# Side-chain changes in a nanobody directed at a DUF306 protein

A site that combines exposed strands with an arginine-rich loop poses a mixed chemical problem: a binder must accommodate flexible, positively charged side chains while also covering small polar residues and open backbone. The target here is a DUF306 domain-containing protein from Roseobacteraceae, and the binder is a nanobody (VHH).

Target sequence: MRGLILAGLLSALVPGAWAGMTLHPENARWVLQSMGGASVDFDASLDLTTPGTVNGKAPCNSFGGKVEGAWPDLSFGPLRMTRRACPELAQEHAFVMALQQVTQAELRDDQLVLRDAAGGELVFSPAP

Starting binder sequence: QVQLQESGGGLVQAGGSLTLSCAVSGLTVSTYDMGWFRQAPGKEREFVAAINGSDGSTYYTDSVKGRFTISRDNAKNTVFLQMNSLKPEDTAVYYCAAQSPTTYPGELYEPFVDYWGQGTQVTVSS

Backbone model:
């Protein structure tokens, strides 16, 4: 039944009409595309399929924490992370630091946009 | 190639005891956070017990505290779960799990688990 998401629920994901409800409407996984207006050349992702919880993959490590606040004014609590080293650790640090500054969320043309107080953006596309 | 191979499951009466073993190859148990999850029919898989690689500290879900003990034998690269005072609600498939160490010690967190065993059935009858 994985391919038969209720049509009404998919309609309920129309942007703007459902603000404040869902970073996790069902199977809402996100792949990082850009940070600070520049395309990224590393892999990172968010898994928001569990309400109130953020999980994800940074280039070297997995991370997890709580979602605090409510749409569109949300932030992430302290992140617990694995401690593997890999060549992209500097890019990972930048990504994780940017995540921890997020204060706002928006759905823009099927992309998730997370924004800090200074207007810096993380832009994600839906995971395949 | 990492393998986690559970053994020691079976049928036991309530109040009885079992020891589960997880024989590990392809990684060193003392450098990973090792532990057990369980899944009862129709339920989500839940954390049971962990032994953290760096300091050997142990963590348990509340429903098993005082009854279950996790330990490891580094020379045999094996993790154990001693289960005492078993109850029917302990009936589940038990999975060995290996997780990379985290920023602070604690229970295993399923999204962080790198490797799983195939599971071993524990059935506790009344």
């Amino acid at each position: 039944m994985r391919g038969l998401i209720l049509a009404g629920l998919l309609s309920a994901l129309v942007p703007g009409a459902w603000a404040g409800m869902t970073l996790h409407p069902e199977n809402a996984r996100w792949v990082l595309q850009s940070m600070g207006g520049a395309s990224v050349d590393f892999d990172a992702s968010l898994d928001l399929t569990t309400p109130g919880t953020v999980n994800g993959k940074a280039p070297c490590n997995s991370f997890g924490g709580k979602v605090e606040g409510a749409w569109p004014d949300l932030s992430f609590g302290p992140l617990r992370m694995t401690r593997r080293a890999c060549p992209e650790l500097a890019q990972e640090h930048a990504f994780v630091m940017a995540l921890q500054q997020v204060t706002q969320a928006e759905l823009r043309d099927d992309q998730l946009v997370l924004r800090d107080a200074a207007g810096g953006e993380l832009v994600f596309s839906p995971a395949p | 190639q990492v393998q986690l191979q559970e053994s020691g499951g079976g049928l036991v009466q309530a109040g009885g005891s079992l020891t589960l073993s997880c024989a590990v190859s392809g990684l060193t148990v003392s450098t990973y956070d090792m532990g057990w999850f369980r899944q009862a029919p129709g339920k989500e898989r839940e954390f049971v017990a962990a032994i953290n690689g760096s300091d050997g500290s142990t963590y348990y879900t509340d429903s098993v505290k005082g009854r279950f003990t996790i330990s490891r034998d580094n020379a045999k690269n094996t993790v154990f779960l001693q289960m005492n005072s078993l109850k029917p609600e302990d009936t589940a498939v038990y999975y060995c799990a290996a997780q990379s160490p985290t920023t602070y010690p604690g229970e295993l967190y399923e999204p962080f688990v790198d490797y799983w065993g195939q599971g071993t059935q524990v059935t506790v009858s009344s």

All structures and binding effects described here are predicted by computation, not measured in the laboratory. Numbering is sequential along each chain and follows no antibody scheme.

The starting binder uses CDR3 to reach the target's Arg80–Arg84 loop and its strand residues Asn55, Ser62, Phe63 and Gly64. Each step modifies the best design so far, called the reference, and is compared with it.

## 1. T103R and F112W

If T103R and F112W are introduced, binding is predicted to weaken. In the reference, binder Thr103 hydrogen-bonds to the backbone of target Met81, while Phe112 rests against target Ser62, Phe63, Gly64, Arg80 and Thr82. The variant cannot be placed reliably. Charge repulsion at 103 and crowding at 112 are both plausible, and neither change is kept.

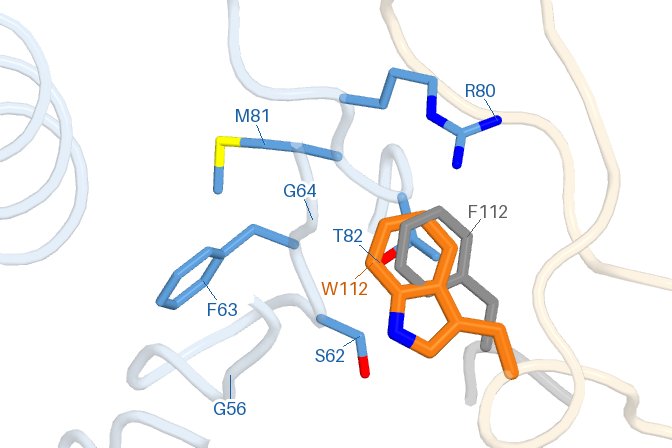
F112W, with the old side chain in gray, the new one in orange and target residues, including Ser62, Phe63 and Arg80, in blue. The close-ups each come from a single predicted structure, whose polar contacts are dashed; some don't hold up in repeat predictions, and the text doesn't count them.

## 2. S100Y and T103W

The S100Y/T103W variant is expected to bind better, and it becomes the reference. Binder Ser100 touched target Thr82 and hydrogen-bonded to Arg84, whereas Tyr100 lies against Arg83 and Arg84. Trp103 exchanges threonine's bonds to target Met81 for packing against Arg83.

Elsewhere, binder Pro101 gains packing with target Arg83, and Phe112 with Met81, while Thr102 and Glu107 lose their hydrogen bonds to Arg80. Aromatic rings pair well with arginine, which may outweigh these losses, although neither change can be credited alone.

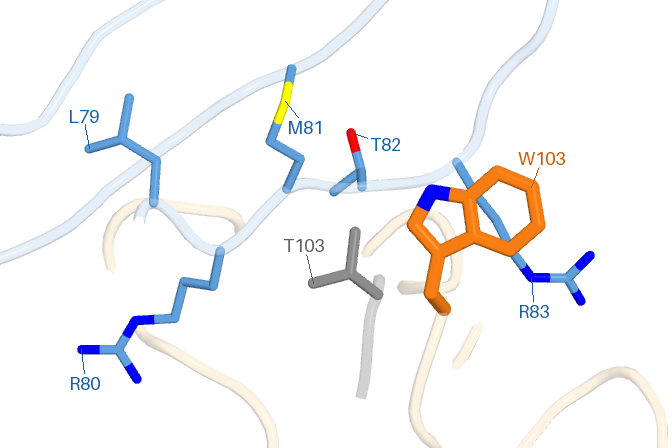
T103W beside target residues Leu79 to Arg83.

## 3. T102E

Consider T102E: relative to the reference, predicted affinity is raised. Binder Thr102 only packed against target Met81 and Thr82. Glu102 retains the Thr82 contact and adds a salt bridge with Arg80 and a backbone hydrogen bond to Arg83. Charge pairing is the likely benefit, and the change is carried forward.

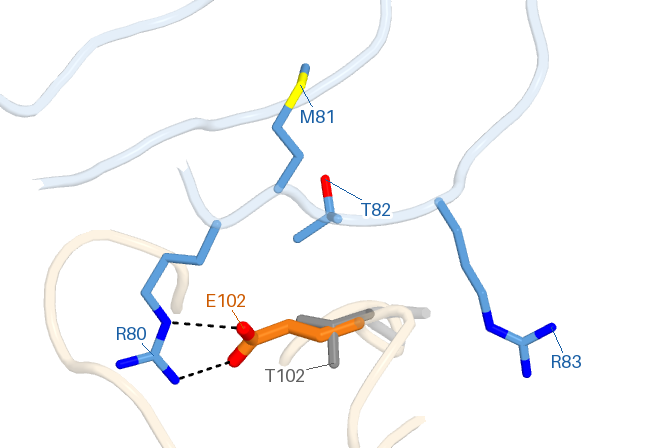
T102E with target Arg80, Met81, Thr82 and Arg83.

## 4. Y100M and Y109I

For Y100M with Y109I, the prediction is much weaker binding. Binder Tyr100 had lain against target Arg83 and Arg84, while Tyr109 hydrogen-bonded to Asn55 and touched Arg80. The replacements offer neither a ring nor a hydroxyl, but without a dependable model of the complex this explanation is tentative. The reference stands.

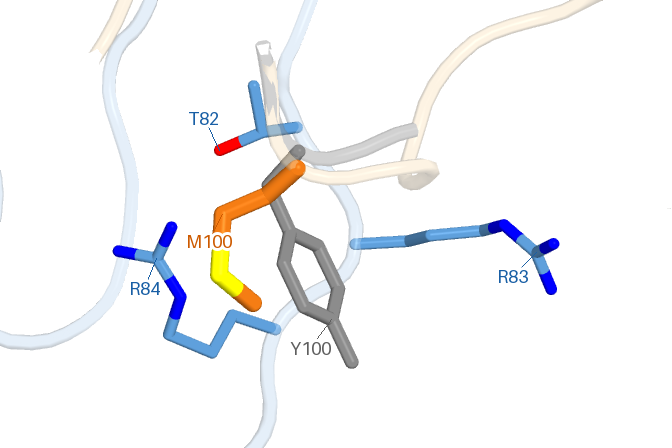
Y100M, overlaid on the earlier design's pose, near target Thr82, Arg83 and Arg84.

## 5. N52T and G53S

If N52T and G53S are introduced, binding is predicted to stay about the same. Neither CDR2 position makes a lasting contact with the target, before or after. Binder Trp103 gains packing and a backbone hydrogen bond with target Met81, without evident benefit. The pair is not adopted.

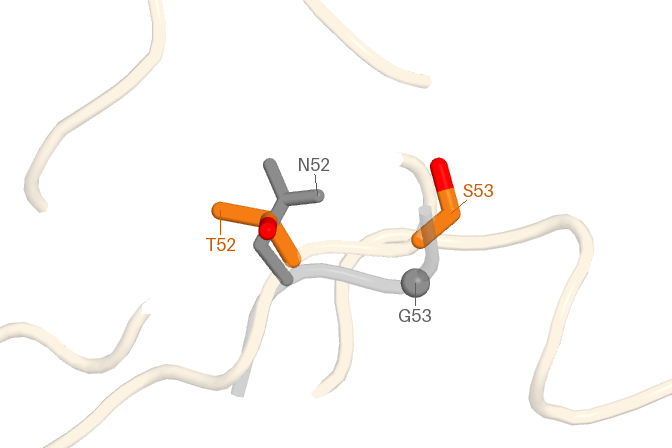
N52T and G53S, with no target residue near enough to draw.

## 6. G53S

G53S alone is thought to leave the binder about as able to bind the target. Like glycine, serine forms no persistent target contact here, so its hydroxyl appears to add nothing to the interface. Gly53 is retained.

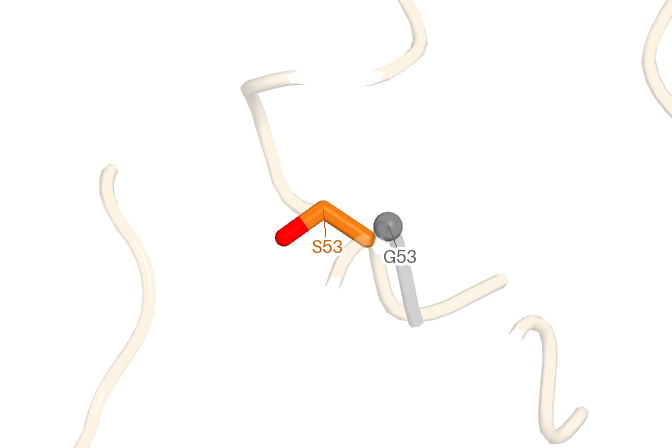
G53S, with no target residue within drawing range.

## 7. E102Y and F112W

Consider E102Y with F112W: computed affinity is greatly lowered, and both are discarded. Tyrosine cannot reproduce the salt bridge from binder Glu102 to target Arg80, and tryptophan may be too large for the surface under Phe112. The variant's placement is uncertain. Both Trp112 variants so far fare poorly, but each carries a second change.

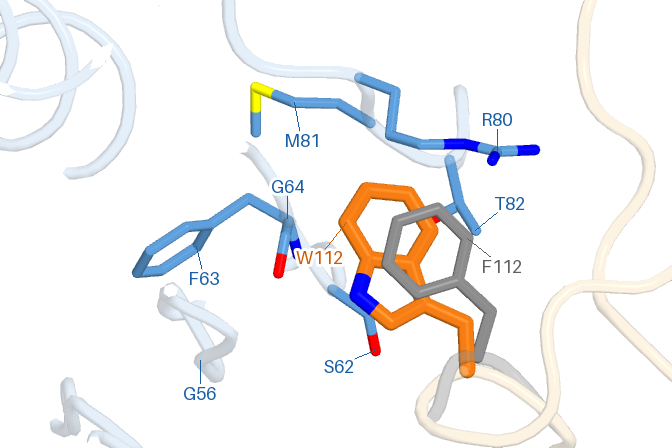
F112W, overlaid on the earlier design's pose, among target Ser62 to Gly64 and Arg80 to Thr82.

## 8. N52T and Y104E

For N52T with Y104E, the prediction is improved binding, and both enter the reference. Neither position contacts the target steadily in either design, binder Tyr104 having already lost its initial contact with target Arg80.

Binder Trp103 gains packing and a backbone hydrogen bond with target Met81, but it did so in step 5 without benefit, so contacts do not explain the result. Glu104 might complement the positive loop from a distance, although it is not tested alone.

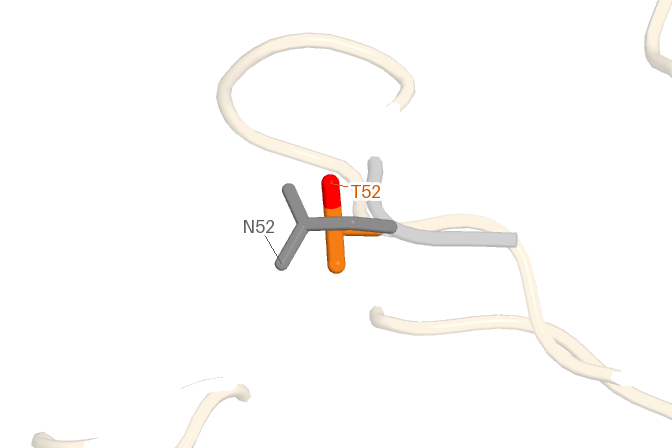
N52T, with no target residue close enough to show.

## 9. Y100R and P101L

If Y100R and P101L are introduced, binding is predicted to weaken sharply. Binder Tyr100 covered target Thr82, Arg83 and Arg84, and Pro101 shared a backbone hydrogen bond with Arg83. No reliable bound arrangement emerges. Arg100 may repel the target's arginines, and leucine may release a backbone shape that proline held. Neither is kept.

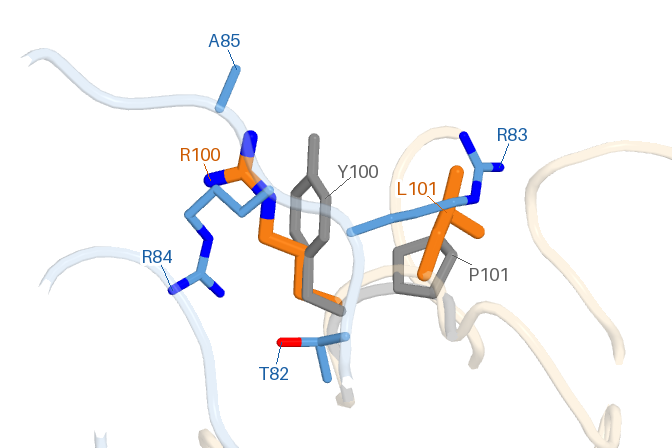
Y100R and P101L, overlaid on the earlier design's pose, beside target Thr82 to Ala85.

## 10. Y100S and P111M

The Y100S/P111M variant is expected to be far less able to bind, and it is set aside. Serine removes the ring lying along target Thr82 to Arg84, while flexible methionine replaces the proline that rested on target Asn55. Lost packing or a looser CDR3 could be responsible, but the new contacts cannot be assigned.

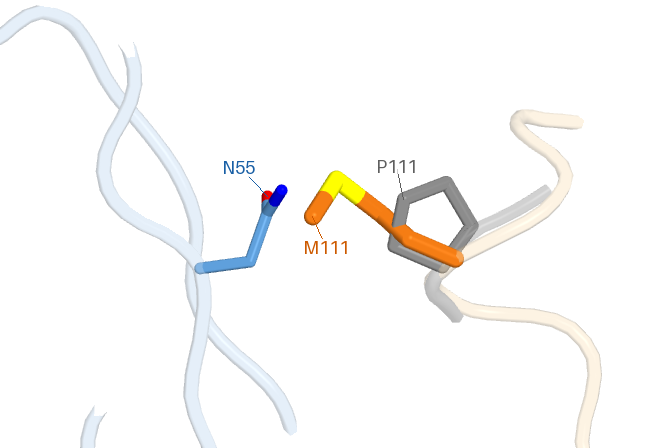
P111M, overlaid on the earlier design's pose, next to target Asn55.

## 11. Y32F and F112L

Consider Y32F with F112L: modelled affinity falls far below that of the reference, which is retained. In CDR1, binder Tyr32 grazed target Arg84, whereas Phe32 has no steady contact. Leu112 keeps most of phenylalanine's partners but loses target Gly64, which binder Tyr109 now touches.

Binder Glu102 also loses packing with target Met81 and Thr82, and Trp103 loses its backbone bond to Met81. This suggests that CDR3 sits less snugly, through either change or both.

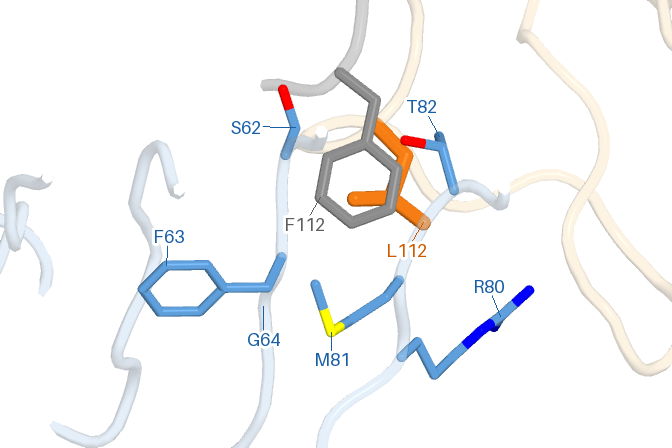
F112L among target Ser62 to Gly64 and Arg80 to Thr82.

## 12. P101Q and Y109S

For P101Q with Y109S, the prediction is a large loss of binding. Glutamine lacks the rigidity of binder Pro101 beside target Arg83, and serine is probably too short to reach target Asn55 and Arg80 as Tyr109 did. With no trustworthy placement, these remain inferences. Both changes are dropped.

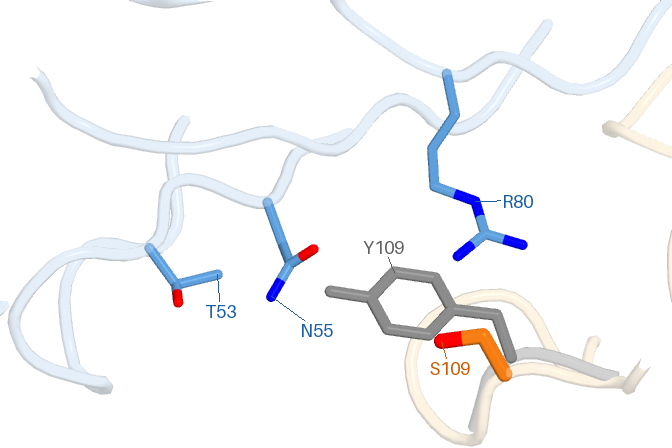
Y109S, overlaid on the earlier design's pose, with target Thr53, Asn55 and Arg80.

## 13. Y32S

If Y32S is introduced, binding is predicted to weaken, so Tyr32 stays. Beyond the glancing contact with target Arg84, the variant loses the salt bridge from binder Asp114 to that arginine. Binder Tyr100 also parts from target Arg83, and Glu102 from Thr82. Tyr32 may therefore matter mainly as a support for CDR3.

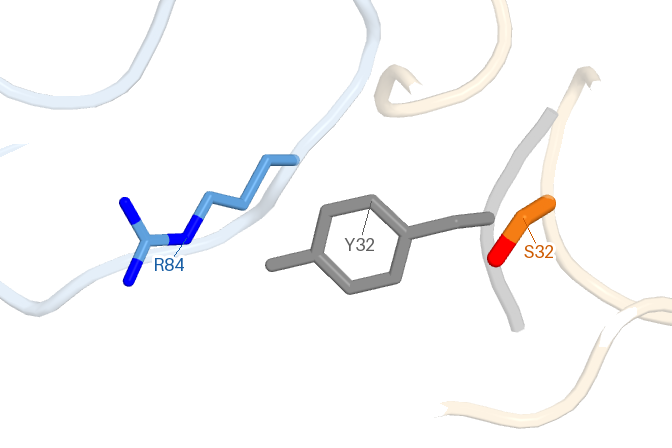
Y32S near target Arg84.

## 14. E102L and Y109A

The E102L/Y109A variant is expected to bind far more weakly and is not carried forward. Leucine lacks the charge that paired binder Glu102 with target Arg80, and alanine lacks the ring and hydroxyl that Tyr109 presented to Asn55. Either loss could matter, and the modelled complex is too uncertain to separate them.

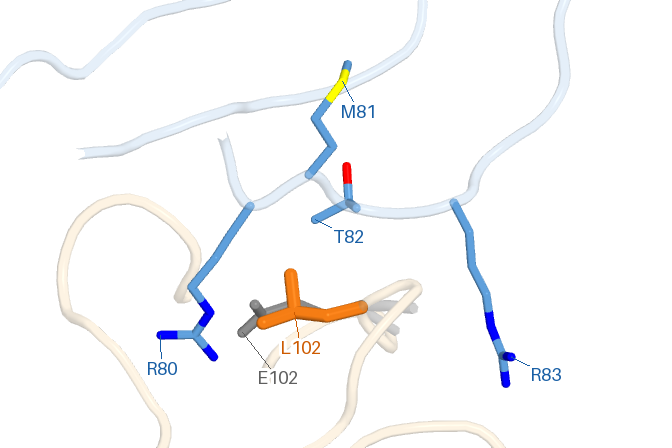
E102L beside target Arg80 to Arg83.

## 15. Y32A

Consider Y32A: predicted affinity is lowered, and the reference is unchanged. Ala32 loses tyrosine's marginal contact with target Arg84, and binder Asp114 switches its salt bridge from Arg84 to target Lys57. Binder Tyr100 loses packing with target Arg83, and Glu102 with Met81. As with serine, a small side chain seems to leave CDR3 less well supported.

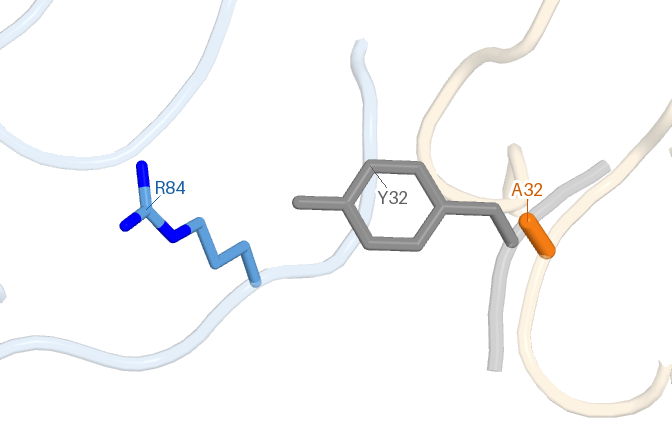
Y32A near target Arg84.

## The resulting design and what the target favors

The best design is that of step 8, carrying N52T, S100Y, T102E, T103W and Y104E. It is predicted to bind far better than the start, with moderate confidence in the modelled interface.

Final binder sequence: QVQLQESGGGLVQAGGSLTLSCAVSGLTVSTYDMGWFRQAPGKEREFVAAITGSDGSTYYTDSVKGRFTISRDNAKNTVFLQMNSLKPEDTAVYYCAAQYPEWEPGELYEPFVDYWGQGTQVTVSS

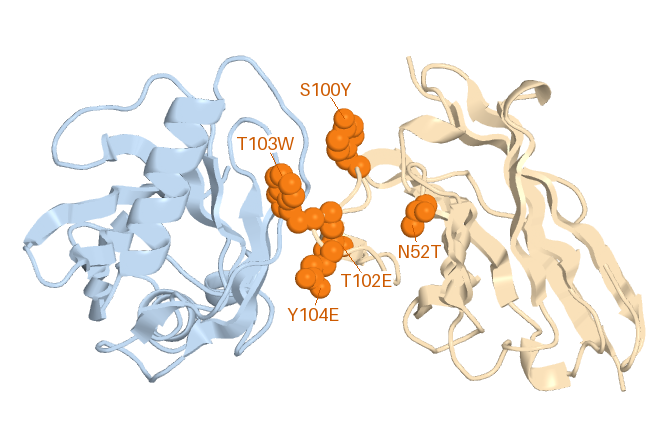
The final complex, with the target in pale blue, the binder in pale orange and side chains that differ from the start as orange spheres.

The predictions favor a CDR3 that meets the target's arginines with rings and acids. Binder Tyr100 and Trp103, introduced together, cover target Met81 to Arg84, while Glu102 pairs with Arg80 and Asp114 with Arg84. Glu102 is the only gain isolated by a single change. Binder Pro101 and Trp103 add backbone hydrogen bonds to the loop. On the strands, binder Tyr109 and Pro111 meet target Asn55, and Phe112 spans from Ser62–Gly64 to the loop. Binder Tyr32 is favored despite its slight direct contact.

The predictions argue against small residues at binder position 32. Less certainly, because the changes come in pairs, they disfavor arginine at 100 or 103, loss of the rings at 100 or 109, a neutral residue at 102, replacement of Pro101 or Pro111, and tryptophan or leucine at 112.